Researcher: How does a small protein hold on to a surface where exposed leucine, isoleucine and tyrosine side chains lie among arginines, glutamates and threonines? Covering the greasy patches also means satisfying the polar groups beside them. That is the problem posed by this site on a bacterial DUF4258 domain-containing protein.

The target sequence is: MLEPPGLRFIRAHVRAKRYRLTTHATTVRLERSITIPALERALLTGEIIERYPHDRPYPSCLVFGWLASGDPLHVVCSRGNIEPALRIVTLYEPEDALWGSDYKTRKVRK

The starting minibinder, 92 residues long, is: MPEEFAEEYAEDDEEISVEYQEILERALEFAKRKSGDEEMTKIYKRAIREFIKNPPEFRGLDEDELFDRLIRLLEEAFKNHGEFFEELERFR

In silico complex, binder last:
């Protein structure tokens, strides 16, 4: 049974440089000038705030972390069935319209 | 996955190892230094995006080979940037 990636799994793979980014995540980080060290810092010091066990093709989770600028960063991480088995699906700065001031709690959402 | 990104996630199944991400980033920084303006930076970002969509031929290359190949593809894509490639040889 495949589970969403946990923090221990994510951090081990990040430290080992055993992960991949989707084309979408790669495009977003380059356009927003988010370096790999910055992404890794957010993942190594962040926390899982949502889990999506029913995501296809693989279960995923949402990690919240901070950029050096003090800006919040959300990173969607998933598993995969080929090595390296950690995938960075996308990343973005959480919108105030959707997230509370802690960037971890959804506003008026169903 | 957050609903607002579900459509994008479903359409993107190509993946690039983190080791190639750093080479892409180095190439972009070189392009930014050479251009010195925002228009040239936009052109190089676009070329890098096209490079990412054709990753199979880059498997197995070491870091220097990958960097060379990326820069050559950028030069070919924009035709008017032969000077860029010569600058890269000196930069390395």
């Amino acid at each position: 049974m495949l589970e969403p990636p946990g923090l221990r799994f994510i951090r081990a793979h990040v430290r080992a440089k055993r992960y991949r980014l989707t084309t979408h995540a790669t495009t977003v980080r380059l356009e927003r000038s988010i370096t790999i060290p910055a992404l890794e810092r957010a993942l190594l010091t962040g926390e899982i705030i949502e889990r999506y066990p029913h995501d296809r093709p693989y279960p995923s989770c949402l990690v919240f972390g901070w950029l050096a600028s003090g800006d919040p960063l959300h990173v969607v991480c998933s598993r995969g069935n080929i090595e390296p088995a950690l995938r960075i699906v996308t990343l973005y700065e959480p919108e105030d319209a959707l997230w509370g001031s802690d960037y971890k709690t959804r506003k008026v959402r169903k | 996955m957050p609903e607002e990104f579900a459509e994008e996630y479903a359409e993107d199944d190509e993946e690039i190892s983190v080791e190639y991400q750093e080479i892409l980033e180095r190439a972009l920084e070189f392009a930014k230094r050479k251009s010195g303006d925002e228009e040239m930076t936009k052109i190089y970002k676009r070329a890098i995006r096209e490079f990412i969509k054709n990753p199979p031929e880059f498997r197995g290359l070491d870091e220097d080979e990958l960097f060379d190949r990326l820069i050559r593809l950028l030069e070919e894509a924009f035709k008017n940037h032969g000077e860029f490639f010569e600058e890269l040889e000196r930069f390395r």

Modeller: All the structures and binding outcomes we discuss are computed predictions, and none is a measurement. Each candidate is compared with the template, meaning the best design so far.

Researcher: What does E8Q/V18T do to the starting design?

Modeller: Predicted affinity is essentially unchanged, so the template stays. In the binder's opening loop, Gln8 keeps the contact with target His24 and adds a hydrogen bond. In helix 1, Thr18 still rests against target Tyr19, but loses valine's backbone hydrogen bond to it and the packing on target Lys17 and Ile36.

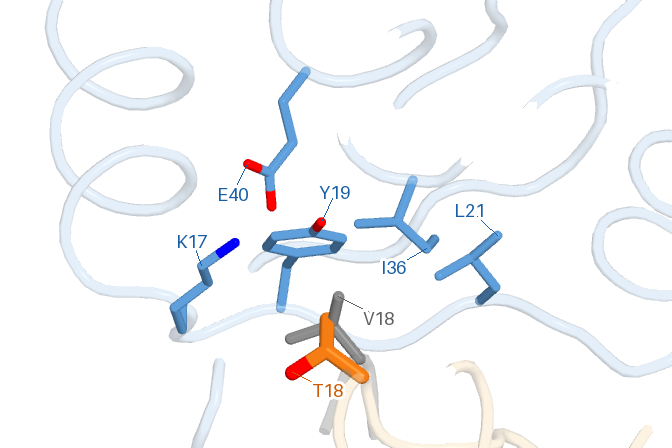
V18T is shown near target Lys17, Tyr19 and Ile36, with the old side chain gray, the new one orange and target residues blue. Here and below, any dashes link polar atoms that lie close in one sampled model; the text counts only contacts that most of the models share.

Researcher: And P2V/E14Q?

Modeller: It is an equally good predicted binder and is not kept. The pose shifts: loop residue Val2 meets target His24, whereas proline lay against target Tyr52, Val76 and Tyr92, and binder Met1, Phe5 and Tyr9 lose contacts. Gln14 preserves the backbone hydrogen bond with target Thr23, which needs no particular side chain.

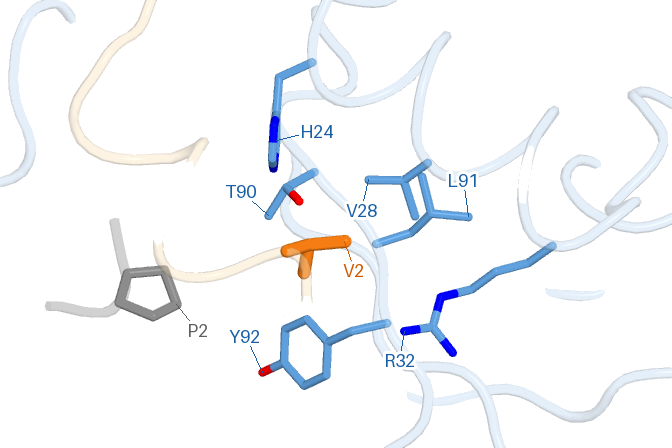
P2V is shown with target His24, Val28 and Tyr92, the old binder overlaid on the new pose.

Researcher: What about M1Y/Q21Y?

Modeller: The pair is predicted to impair binding and is dropped. In the template, Met1 touches target Val89 and bonds through its backbone to Asp55. Binder Gln21, in helix 1, nestles among target Leu21, Thr26, Arg29 and Ile36, hydrogen-bonding to Thr26 and Arg29. A ring may be too bulky there, but the candidate cannot be placed reliably, and either mutation could be responsible.

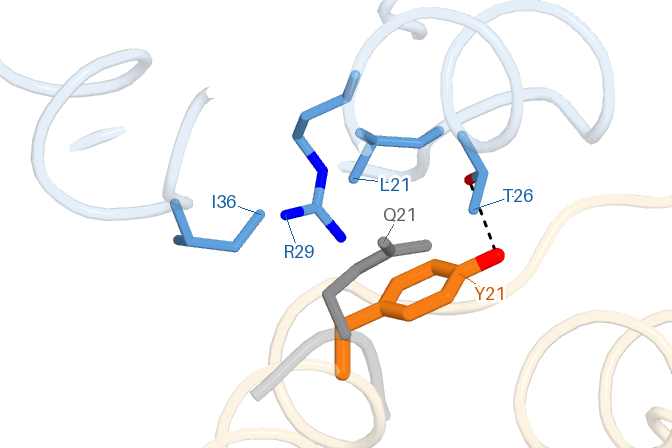
Q21Y is shown among target Leu21, Thr26, Arg29 and Ile36.

Researcher: How does E8T/Y9V fare?

Modeller: Predicted binding hardly moves, and the template stands. Thr8 only grazes target His24. Its loop neighbour Val9 gives up tyrosine's hydrogen bond to target Arg87 and contact with Pro57, but still lies against target Val89 and now reaches His24.

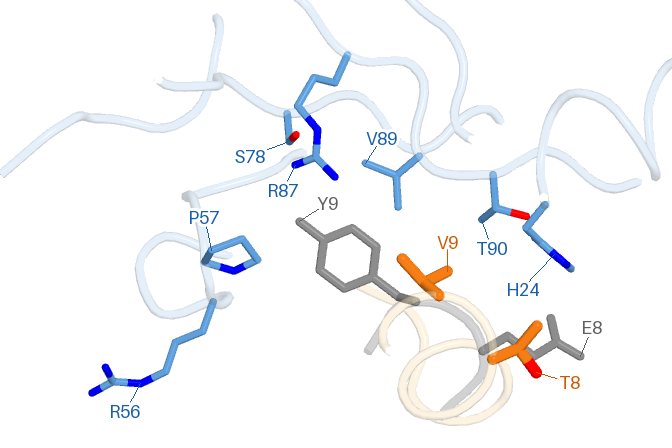
E8T/Y9V is shown with target His24, Pro57, Arg87 and Val89.

Researcher: What happens with E4D/R49D?

Modeller: These are predicted neither to stabilize nor to destabilize the complex, so neither is retained. Loop residue Glu4 is only marginally in contact, and Asp4 has no lasting partner. In helix 2, Asp49 loses arginine's salt bridge to target Glu31 and most of its contact with Thr27, which suggests that bridge is dispensable.

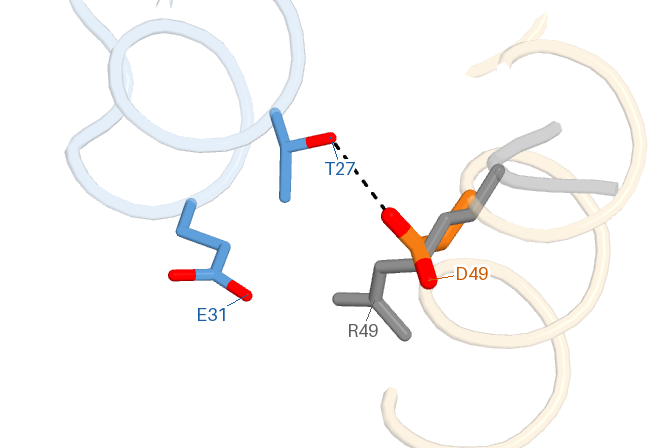
R49D is shown beside target Thr27 and Glu31.

Researcher: And E8D/V18G?

Modeller: Predicted affinity decreases, and the template is unchanged. Without a trustworthy pose, the new contacts are unknown. Binder position 8 has tolerated glutamine and threonine, so I suspect Gly18, which removes the side chain facing target Tyr19 and Ile36 and may loosen the start of the helix. Asp8 could still contribute.

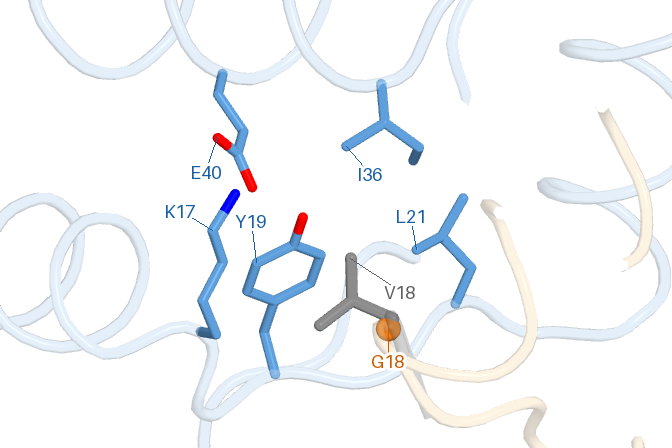
V18G is shown with target Lys17, Tyr19 and Ile36.

Researcher: What does Y9A/D12E give?

Modeller: A comparable predicted binder, which is not adopted. Ala9 loses tyrosine's contacts with target Pro57, Arg87 and Val89, and Glu12, in the same loop, loses a faint touch on target Thr23. For all its contacts, Tyr9 seems to contribute little.

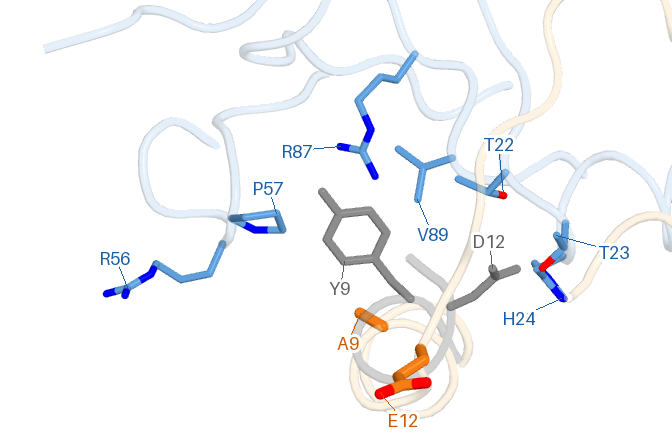
Y9A/D12E is shown with target Thr23, Pro57, Arg87 and Val89.

Researcher: How about L28T/K45R?

Modeller: Predicted affinity stays level, so we keep the starting design. Thr28 in helix 1 meets target Leu30 as leucine does. In helix 2, Lys45 only brushes target Leu30 and Glu31, and Arg45 finds no stable contact, so there was probably little to lose.

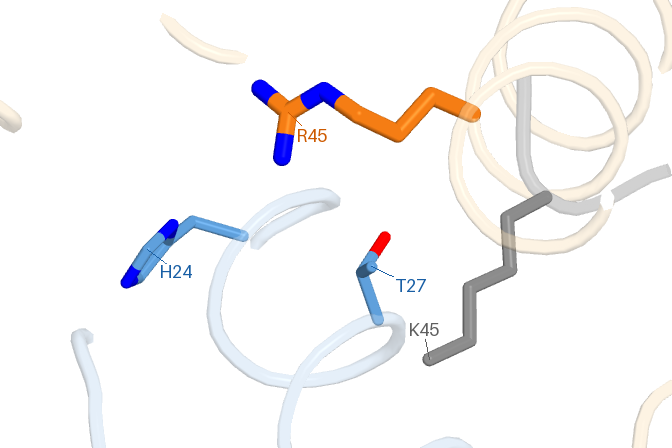
K45R is shown with target His24 and Thr27, the old binder overlaid on the new pose.

Researcher: What does F5Y/Q21E do?

Modeller: It is predicted to improve binding and becomes the template. Loop residue Tyr5 lies against target Tyr92, as phenylalanine did. Binder Glu21, nearly the same shape as glutamine, keeps the packing on target Leu21, Thr26 and Ile36 and the hydrogen bond to Thr26, while its charge adds a salt bridge to target Arg29. That bridge is a plausible cause, although the mutations are not tested separately.

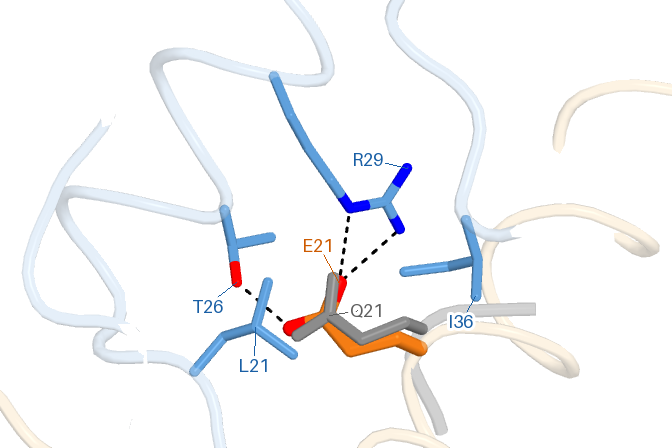
Q21E is shown among target Leu21, Thr26, Arg29 and Ile36.

Researcher: And E21K/E22D on that template?

Modeller: Predicted affinity decreases sharply, so both are discarded. No dependable pose emerges, but lysine would put a positive charge beside target Arg29, probably turning attraction into repulsion. Shortening binder Glu22, also in helix 1, might further weaken its salt bridge to target Lys17 and its packing on Ile36.

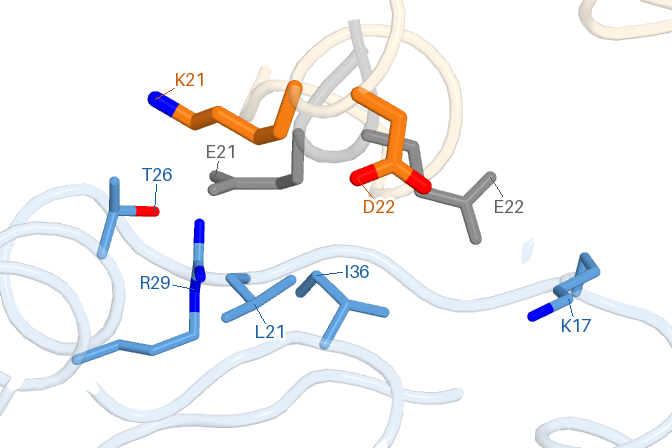
E21K/E22D is shown with target Lys17, Thr26, Arg29 and Ile36.

Researcher: What about Y9L/E21W?

Modeller: This is a far poorer predicted binder and is set aside. Its placement is uncertain. Since binder position 9 has accepted valine and alanine, Trp21 is the likelier cause: it cannot form the salt bridge to target Arg29 and, like tyrosine, may not fit between target Thr26 and Ile36.

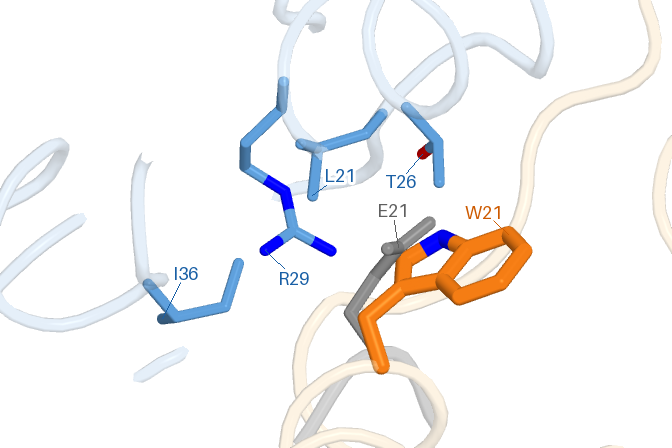
E21W is shown among target Leu21, Thr26, Arg29 and Ile36.

Researcher: How does E4L/I52N compare?

Modeller: It is predicted to destabilize the complex greatly, and the template holds. In this template, Glu4 touches target Leu98 and pairs with Arg106, while Ile52 in helix 2 covers target Thr26 and Thr27. Leucine would forfeit the salt bridge, and asparagine would make a hydrophobic contact polar. Either could matter, and there is no reliable pose to consult.

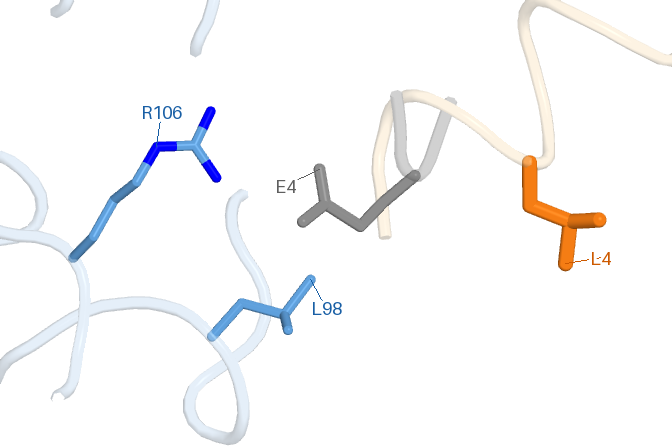
E4L is shown near target Leu98 and Arg106, the candidate overlaid on the template's pose.

Researcher: And Y9F/E25N?

Modeller: These mutations are predicted to impair binding severely and are not carried forward. In the template, Glu25 of helix 1 forms a salt bridge to target Arg29 and accepts a hydrogen bond from the backbone of target Ile36. The candidate's geometry is unresolved, but losing that charge seems the likelier problem. Phe9 cannot hydrogen-bond to target Arg87, yet earlier candidates tolerate that loss.

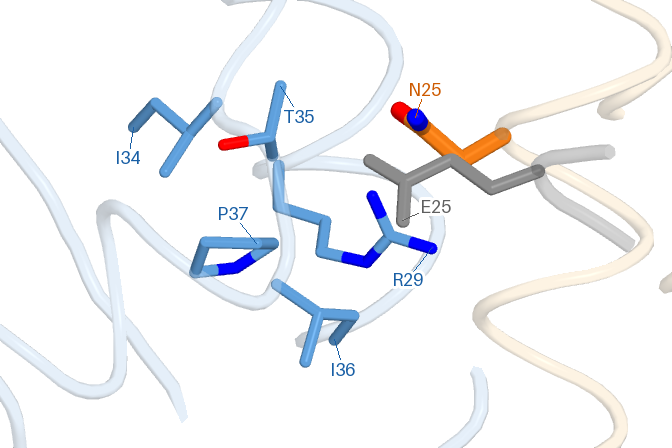
E25N is shown with target Arg29, Thr35 and Ile36.

Researcher: What happens with E7A/F78A?

Modeller: Predicted affinity increases greatly, making this the template. Neither binder position, 7 in the opening loop or 78 in helix 4, has a persistent contact with the target before or after. The contacts do not explain this gain.

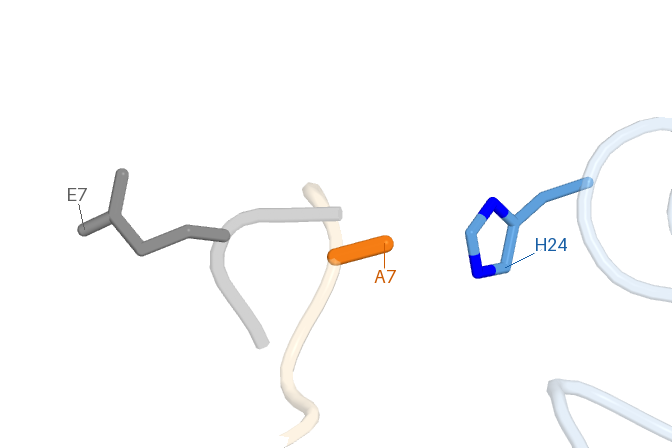
E7A is shown with target His24.

Researcher: What does E25D/R49V give?

Modeller: A better predicted binder, and both mutations are kept. In the preceding template, Glu25 no longer forms its salt bridge to target Arg29. The shorter Asp25 restores it and keeps the bond to the backbone of target Ile36. Val49 retains the contact with target Thr27 and adds Leu30, a natural partner for a hydrophobic side chain. Either mutation, or both, may account for the gain.

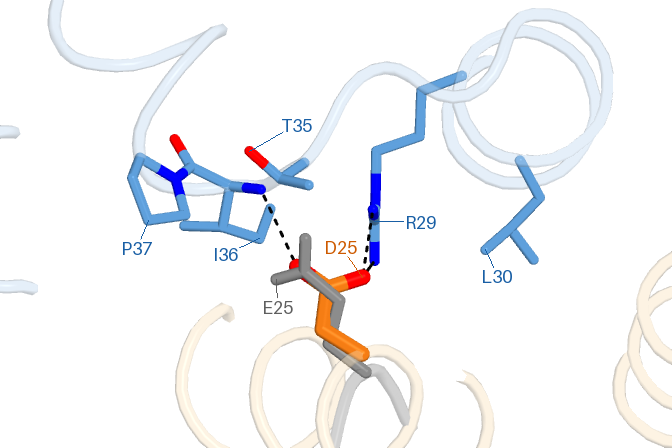
E25D is shown with target Arg29, Thr35 and Ile36.

Researcher: And Y9S/V18A?

Modeller: Predicted binding is about the same, so the template remains. Ser9 lets go of target Arg87 and Val89. Ala18 no longer reaches target Ile36, but still touches Lys17 and Tyr19 and keeps the backbone hydrogen bond to Tyr19. A methyl group appears to be enough there.

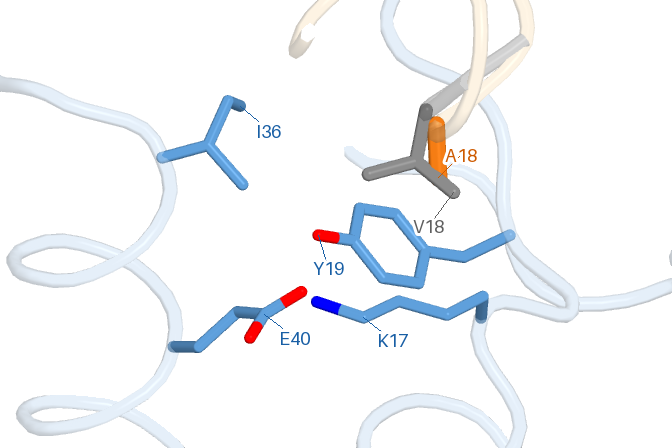
V18A is shown with target Lys17, Tyr19 and Ile36.

Researcher: Which design is best overall?

Modeller: The one carrying F5Y/E7A/Q21E/E25D/R49V/F78A, a far better predicted binder than the start, with a confidently modelled interface.

Its sequence is: MPEEYAAEYAEDDEEISVEYEEILDRALEFAKRKSGDEEMTKIYKRAIVEFIKNPPEFRGLDEDELFDRLIRLLEEAAKNHGEFFEELERFR

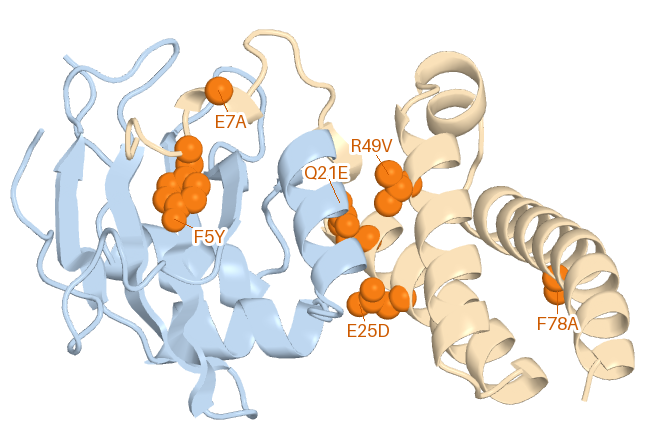
The whole final complex is shown with the target pale blue, the binder pale orange and side chains that differ from the start as orange spheres.

Researcher: So what does this target want from a binder?

Modeller: The predictions favor acidic side chains at binder positions 21 and 25, here glutamate and aspartate, both paired with target Arg29. They also favor hydrophobic residues on helix 2, where Ile48, Val49 and Ile52 cover target Thr23, Thr26, Thr27 and Leu30. Binder Glu14, Ile16 and Val18 pair backbone to backbone with target Thr23, Leu21 and Tyr19. Further salt bridges join binder Glu15 to target Arg20 and Arg87, binder Glu22 to target Lys17, and binder Glu4 to target Arg106.

Binder position 9 is permissive, and position 18 accepts valine, threonine or alanine. Alanines at 7 and 78 are favored together, for unexplained reasons. Because the mutations come in pairs, blame for any one is an inference, but the predictions argue against an aromatic or positive residue at binder position 21, a neutral amide at 25, glycine at 18, and making position 52 polar while removing the acid at 4.